# Residue replacements in a minibinder against a plasmid stabilization protein

The target was a bacterial plasmid stabilization protein, and the binder was a 77-residue minibinder.

Target sequence: MKSIRFLSIASQELIDAATYYDEQAQGLGEKFLNRVQSAVAQLEVQPEVWPLINSNIHRMLIRQFPFALLYRIEENEVIVLAVMHLKREPKYWVNRCQ

Starting binder sequence: MKKSDKEFLKKILKKALKNEKKLSPENKELIKMIIEDFKKNGKLSEETKEKIKEVDFDSLPFLRLIYFLKKLMIKNQ

In silico complex, binder last:
């Protein structure tokens, strides 16, 4: 079983999104975080089942929110590189792979 | 602080501590400060509030704890 780790910049993207949603409606940021937590739980069990978008980066859509987790599977962990809004520049995150 | 907020805080503190292997020494100490502040004073001290503003996130449970506390800090102003 692999542990899940977020890069610092991906963690900041998660906080920024939750903050944005709480500004839109009371409790919406917490709802967003619940969906992300559910997604992370699925990654802990079966990280390989979601589609690759290149040779080694997977994308998992977050239910009911326009965000995706972009992640890499390593020997001992899954590394979340980005919490990406789906309308953002598609490759803005590629420098985080190195 | 509401009774439901206290129960939620206890739950997310337990989850954050369960993942303490991933926590930096600084973030472990911050959790201790949070617990002590609520235990002793029923609220966060100014020192703890300042550290919360500058925290790096080590894990999703810790991130959720800090997010919840930031909301409490705004709500009580």
């Amino acid at each position: 079983m692999k542990s899940i780790r977020f890069l610092s910049i991906a963690s900041q993207e998660l906080i920024d999104a939750a903050t944005y949603y709480d500004e839109q409606a009371q409790g919406l940021g917490e709802k967003f975080l619940n969906r992300v937590q559910s997604a992370v739980a699925q990654l802990e069990v079966q990280p390989e089942v979601w589609p690759l978008i290149n040779s080694n980066i997977h994308r998992m859509l977050i239910r009911q929110f326009p965000f995706a987790l972009l992640y890499r599977i390593e020997e001992n962990e899954v590394i979340v590189l980005a919490v990406m809004h789906l309308k953002r520049e598609p490759k803005y995150w590629v420098n985080r792979c190195q | 602080m509401k009774k439901s907020d206290k129960e939620f805080l206890k739950k997310i503190l337990k989850k954050a501590l369960k993942n303490e292997k991933k926590l930096s020494p600084e973030n472990k100490e911050l959790i201790k400060m949070i617990i002590e502040d609520f235990k002793k004073n029923g609220k966060l001290s100014e020192e703890t509030k300042e550290k919360i503003k500058e925290v790096d996130f080590d894990s999703l449970p810790f991130l959720r704890l800090i997010y919840f506390l930031k909301k409490l800090m705004i709500k009580n102003q």

Every structure and every binding outcome below is a prediction, judged from a modeled interface and not from measurement.

## 1. Y67→W

The first mutant carried Y67→W, in binder helix 4, and was computed to be neutral against the baseline, here the starting design. The baseline stayed as it was. Y67 had packed on target residues I15, A18, D22 and L33, with hydrogen bonds to D22 and to the backbone of A18. W67 kept that packing and extended it to T19, G29 and E30, but its only hydrogen bond was now to T19. A plausible reading is that the larger aromatic surface offset the lost polar contacts.

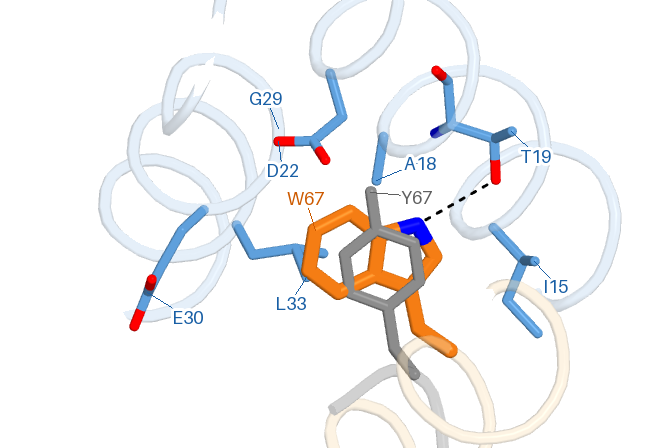
Close-up of Y67→W with target residues I15, A18, T19, D22, G29, E30 and L33; the old side chain is gray, the new one orange and the target's residues blue. Here and below, any dashes link polar atoms that lie close in one sampled model; the text follows the consensus of the predictions, so the two can differ.

## 2. K22→R

K22→R, in a binder loop, was likewise computed to be neutral, and the replacement was not carried forward. K22 had made a hydrogen bond to the backbone of target I4. In the mutant, R22 formed a salt bridge with target E44 instead, while binder Y67 gained packing on T19 and a hydrogen bond to its backbone. Both side chains are long and positively charged, so one polar contact was probably exchanged for another of similar worth.

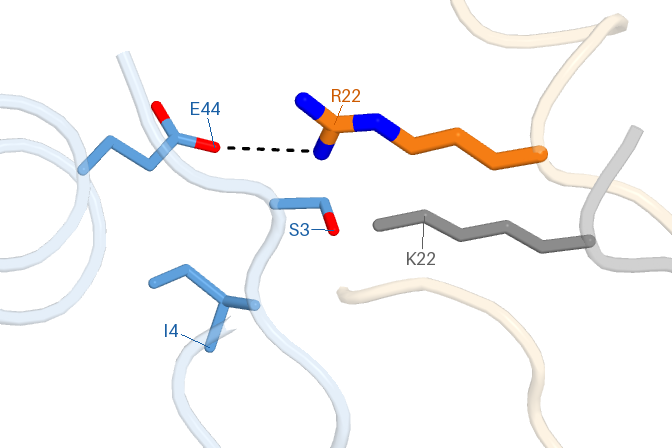
Close-up of K22→R with target residues S3, I4 and E44.

## 3. Y67→A

Replacing the same helix 4 tyrosine with alanine, Y67→A, was computed to be unfavorable, and the baseline was kept. The tyrosine's packing on I15, A18, D22 and L33 and its two hydrogen bonds had no reliable successor, because the model did not settle on a trustworthy placement for the mutant. Alanine has neither an aromatic ring nor a polar group, so it could hardly have replaced those contacts; that is the likely reason for the loss.

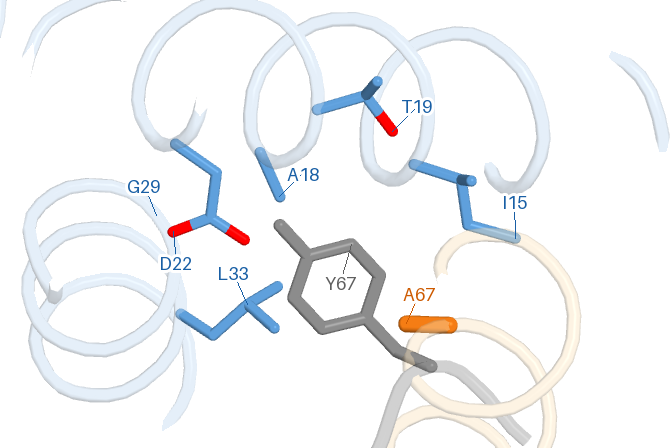
Close-up of Y67→A with target residues I15, A18, T19, D22, G29 and L33.

## 4. R64→H

R64→H, one helical turn before Y67, was computed to be unfavorable. The baseline did not change. R64 had formed a salt bridge with target E30 and hydrogen bonds to N34 and Q37, tying the binder to three polar or charged residues. No dependable pose was obtained for H64. Histidine is shorter than arginine and mostly uncharged at neutral pH, which suggests that it could not serve all three partners.

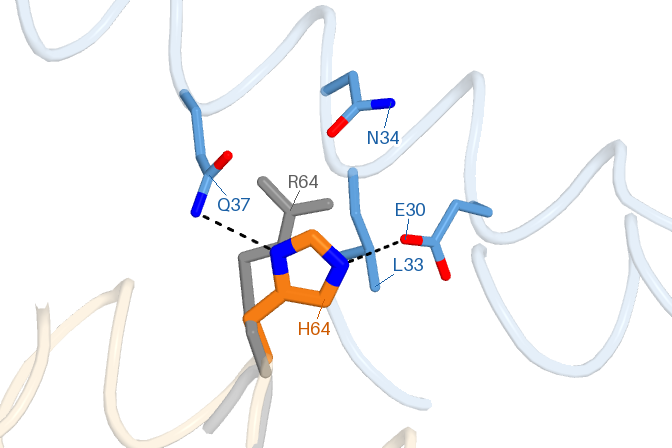
Close-up of R64→H with target residues E30, L33, N34 and Q37.

## 5. Y67→H

With Y67→H, the outcome was again computed to be unfavorable, and tyrosine remained in the baseline. The position faces I15, A18 and L33 as well as the acidic D22. H67 could not be placed with confidence, so its own contacts cannot be read. Histidine is aromatic, but smaller and more polar than tyrosine or tryptophan, and it may have covered the apolar part of this surface too poorly.

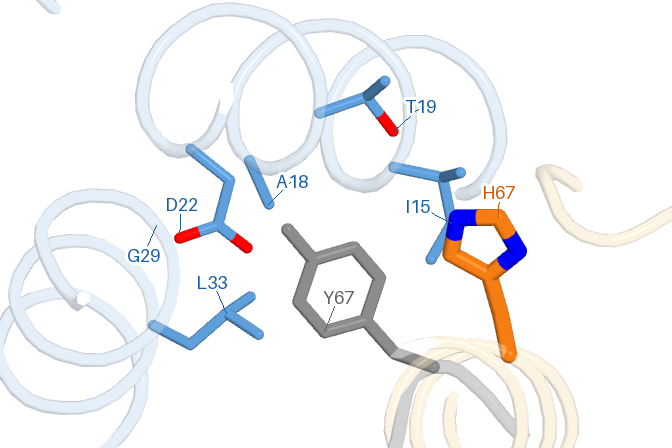
Close-up of Y67→H, laid onto the earlier design's pose, with target residues I15, A18, T19, D22, G29 and L33.

## 6. L60→D

The mutant with L60→D, near the start of binder helix 4, was computed to be unfavorable and was set aside. L60 had packed on target Q37 and V40. The model offered no reliable arrangement for D60. Aspartate is short and negatively charged, and the probable cost was losing apolar packing against V40 and placing a charge there.

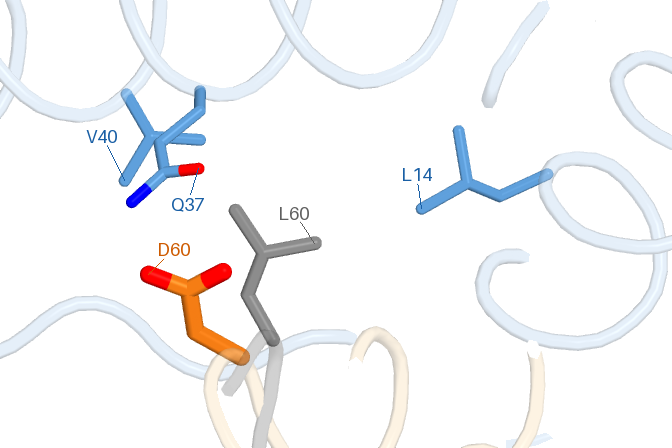
Close-up of L60→D, laid onto the earlier design's pose, with target residues L14, Q37 and V40.

## 7. P25→D

P25→D, in binder helix 2, was computed to be neutral, and the baseline stood. Neither P25 nor D25 had a lasting contact with the target, which fits the absence of an effect. Elsewhere, binder K22 gained a salt bridge with target E44, yet this brought no predicted improvement.

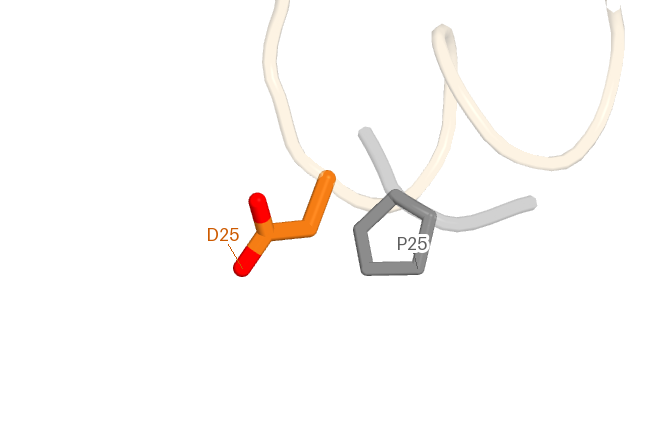
Close-up of P25→D, with no target residue close enough to be drawn.

## 8. L60→F

At position 60, the replacement L60→F was computed to be neutral and was not adopted. F60 retained the packing of L60 on Q37 and V40 and added L14 and V36. At the same time, the neighboring binder residue L63 lost its packing on S11. Phenylalanine is apolar like leucine but bulkier, so the gain at one residue may have been paid for at the other.

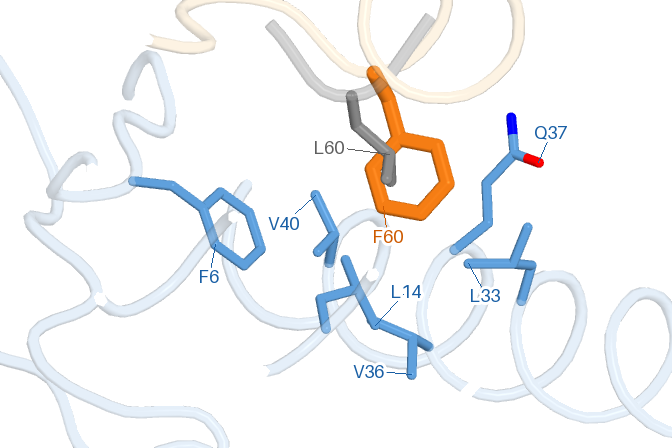
Close-up of L60→F with target residues L14, F6, L33, V36, Q37 and V40.

## 9. L60→P

L60→P was computed to be unfavorable, and leucine was retained. The packing of L60 on Q37 and V40 could not be traced in the mutant, which lacked a dependable pose. Proline is apolar, but it fits poorly within a helix. A disturbed helix 4, which also carries R64, Y67 and K71, is therefore a likely cause.

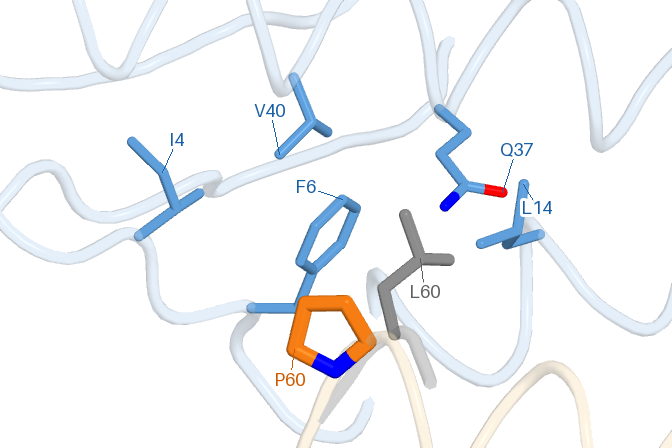
Close-up of L60→P, laid onto the earlier design's pose, with target residues I4, F6, L14, Q37 and V40.

## 10. L63→I

L63→I, in the middle of the helix 4 contact surface, was computed to be strongly favorable. I63 entered the baseline. L63 had packed on target S11, L14 and I15; I63 kept all three and added F6. The two side chains are equally apolar and equal in size, differing only in branching, so the shape of isoleucine presumably suited this apolar patch better. One added contact is nevertheless a thin explanation for so large a change.

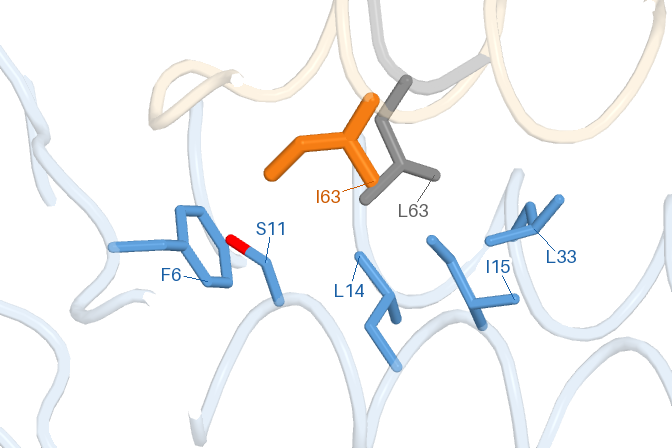
Close-up of L63→I with target residues F6, S11, L14, I15 and L33.

## 11. K15→W, R64→K and Y67→H

The triple mutant K15→W, R64→K and Y67→H was computed to be strongly unfavorable against the baseline with I63, which was kept. K15, in helix 1, had no lasting target contact. R64 had bridged to E30, bonded to N34 and Q37 and packed on L33, while Y67 had packed on A18, D22 and L33 with a hydrogen bond to D22. None of the new side chains was placed reliably. Y67→H had already been unfavorable alone, in the earlier baseline, but the shares of the three replacements cannot be separated here.

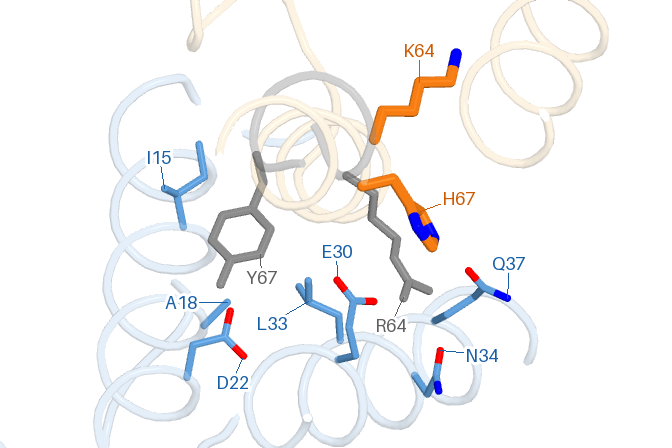
Close-up of Y67→H and R64→K, laid onto the earlier design's pose, with target residues I15, A18, D22, E30, L33, N34 and Q37.

## 12. K15→D

Taken alone, K15→D in helix 1 was computed to be neutral, so K15 stayed in the baseline. The replacement reversed the side chain's charge, but neither residue held a lasting contact with the target. That probably explains why the change went almost unnoticed.

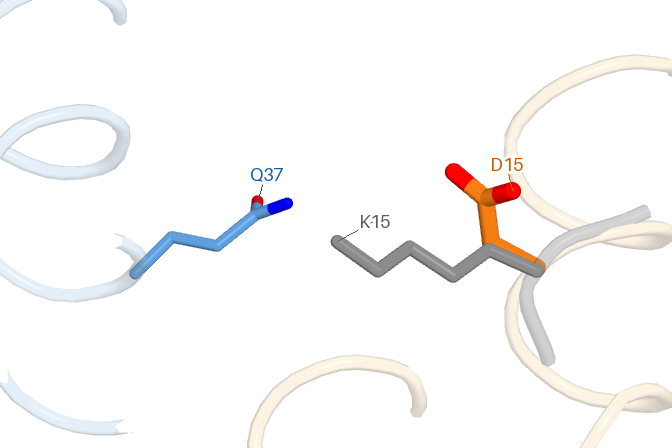
Close-up of K15→D with target residue Q37.

## 13. K71→H

K71→H, toward the end of helix 4, was computed to be strongly unfavorable, and lysine was retained. K71 had formed a salt bridge with target D22. H71 still reached D22, but only through a hydrogen bond. Lysine carries a full positive charge where histidine is mostly neutral, which suggests that charge pairing, more than mere contact, mattered beside this aspartate.

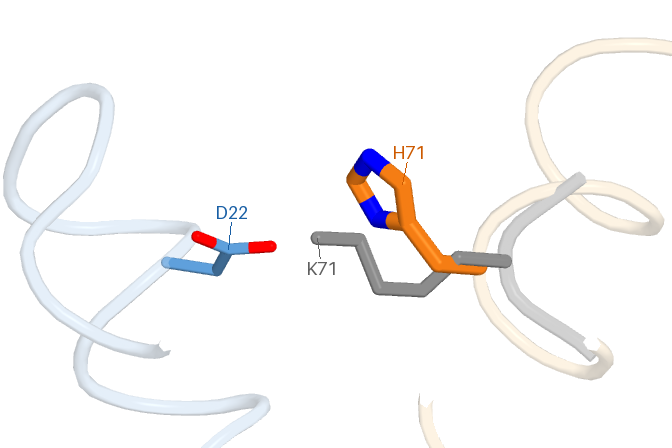
Close-up of K71→H with target residue D22.

## 14. F8→M, K15→S and L60→Q

The mutant combining F8→M, K15→S and L60→Q was computed to be strongly unfavorable and was not carried forward. In the baseline, F8 and K15 of helix 1 had no lasting target contacts, whereas L60 packed on V36, Q37 and V40. No trustworthy pose emerged for the three new residues. Loss of apolar packing at position 60 is a reasonable suspect, but the combination does not isolate it.

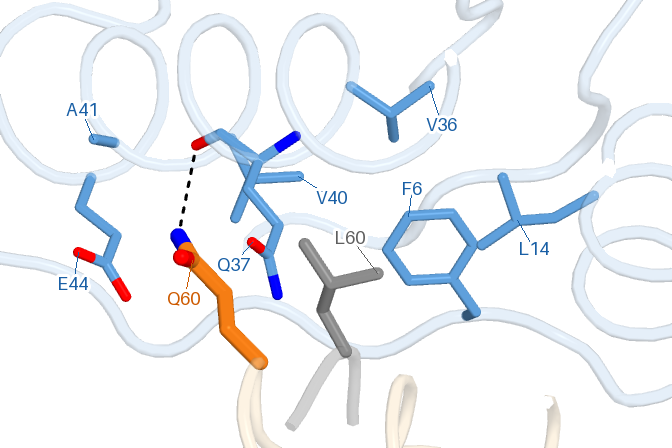
Close-up of L60→Q with target residues F6, L14, V36, Q37, V40, A41 and E44.

## 15. D58→T

D58→T, in the loop before helix 4, was computed to be neutral, and D58 remained. The aspartate had only grazed target I4 and R5. T58 packed on R5 and paired with F6 through a backbone-to-backbone hydrogen bond, while binder K71 added packing on D22. These contacts look like gains, yet the prediction did not reward them, and the model gives no clear reason.

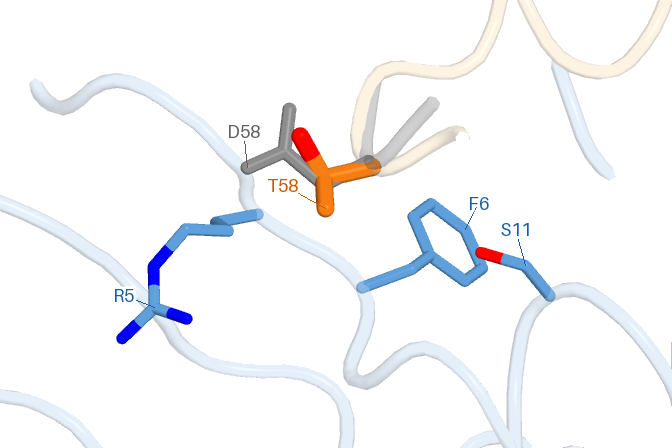
Close-up of D58→T with target residues R5, F6 and S11.

## 16. E29→K, Y67→W and I74→R

The triple mutant E29→K, Y67→W and I74→R was computed to be favorable, and all three replacements joined I63 in the baseline. W67 packed on I15, A18, T19, D22, G29 and L33, a wider surface than Y67 had covered, and exchanged the hydrogen bond to D22 for one to T19. R74, near the end of helix 4, lightly touched T19, where I74 had no lasting contact. K29, in helix 2, had none either. Binder D56 also gained packing on S8. Tryptophan's broad ring may have helped, but Y67→W alone had been neutral in the starting design, so the credit remains shared.

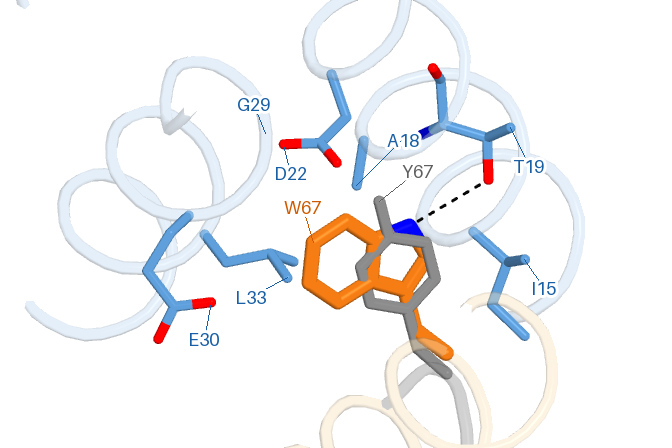
Close-up of Y67→W with target residues I15, A18, T19, D22, G29, E30 and L33.

## 17. R74→Q

R74→Q was computed to be unfavorable against this new baseline, which kept its arginine. The slight contact of R74 with target T19 disappeared, and Q74 made no lasting one. Glutamine is shorter and uncharged, so reach or charge may have counted. So small a contact, however, leaves much of the result unexplained.

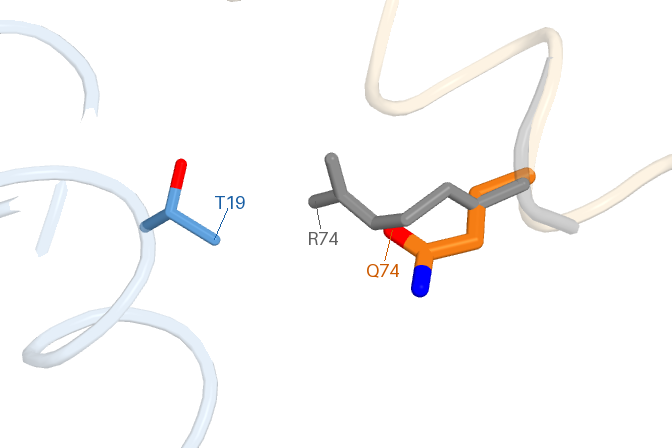
Close-up of R74→Q with target residue T19.

## 18. F8→K

F8→K, in helix 1, was computed to be favorable, and K8 was added to the baseline. In the preceding baseline, F8 had packed on target E30. K8 still packed there and also formed a salt bridge with it. A positive charge beside a glutamate is a natural pairing, and it probably accounts for the gain.

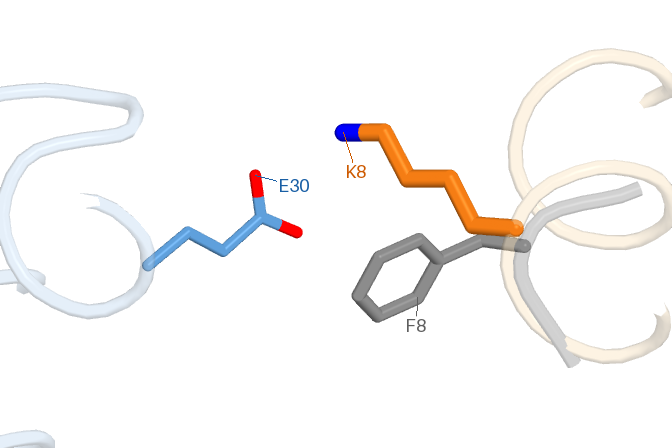
Close-up of F8→K with target residue E30.

## 19. D58→V

D58→V, in the loop before helix 4, was computed to be unfavorable and was not adopted. By this stage D58 packed on R5 and shared a backbone-to-backbone hydrogen bond with F6. V58 kept the bond but lost the packing. Nearby, F57 gave up its backbone hydrogen bond to S11 while gaining packing on R5 and L7, and D56 gained a backbone pairing with S8. Valine is apolar, unlike aspartate or the tolerated threonine, and may be less suited to a place beside the charged R5.

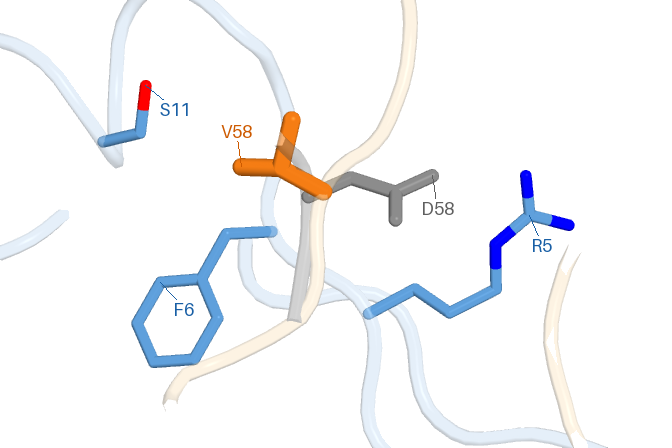
Close-up of D58→V with target residues R5, F6 and S11.

## The best design and what the target favors

The best design was therefore the baseline reached with F8→K. It differed from the start by K8, K29, I63, W67 and R74, and was computed to be far more favorable.

Final binder sequence: MKKSDKEKLKKILKKALKNEKKLSPENKKLIKMIIEDFKKNGKLSEETKEKIKEVDFDSLPFIRLIWFLKKLMRKNQ

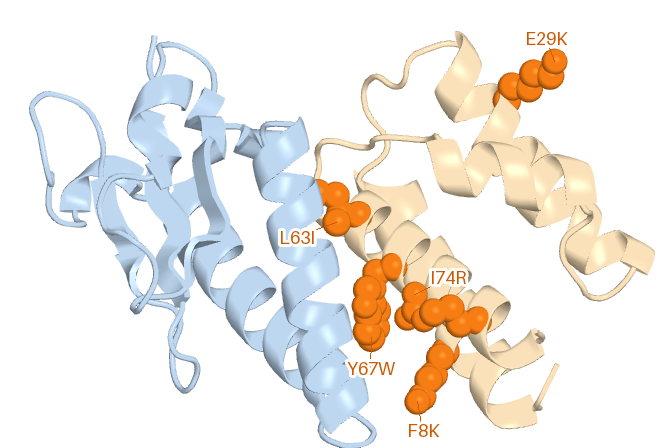
The whole final complex, with the target pale blue, the binder pale orange and the side chains that differ from the start shown as orange spheres.

The predictions favor a binder helix that sets apolar side chains against the target's helices and surrounds them with positive charge. At position 63, isoleucine was preferred to leucine against F6, S11, L14 and I15. Position 60 favors an apolar side chain that suits a helix: leucine and phenylalanine were comparable, whereas aspartate and proline were unfavorable. Glutamine there is also suspect, though it was tried only in a combination. Position 67 favors a large aromatic residue over I15, A18 and L33. Tyrosine and tryptophan both served, while alanine and histidine did not.

The target's acidic residues call for lysine or arginine. K71 pairs with D22, and K8 with E30. R64 reaches N34 and Q37, and histidine was a poor substitute for it; lysine at that position was tested only alongside other changes. R74 was preferred to glutamine, for reasons the contacts only partly show.

In the loop, position 58 accepted aspartate or threonine beside R5 but not valine. Positions 15 and 25 tolerated aspartate without a predicted effect, so changes far from the contact surface seem to offer little. Above all, the predictions advise against giving up positive charge beside D22 or E30, placing a negative charge or a proline at position 60, and shrinking the aromatic residue at position 67.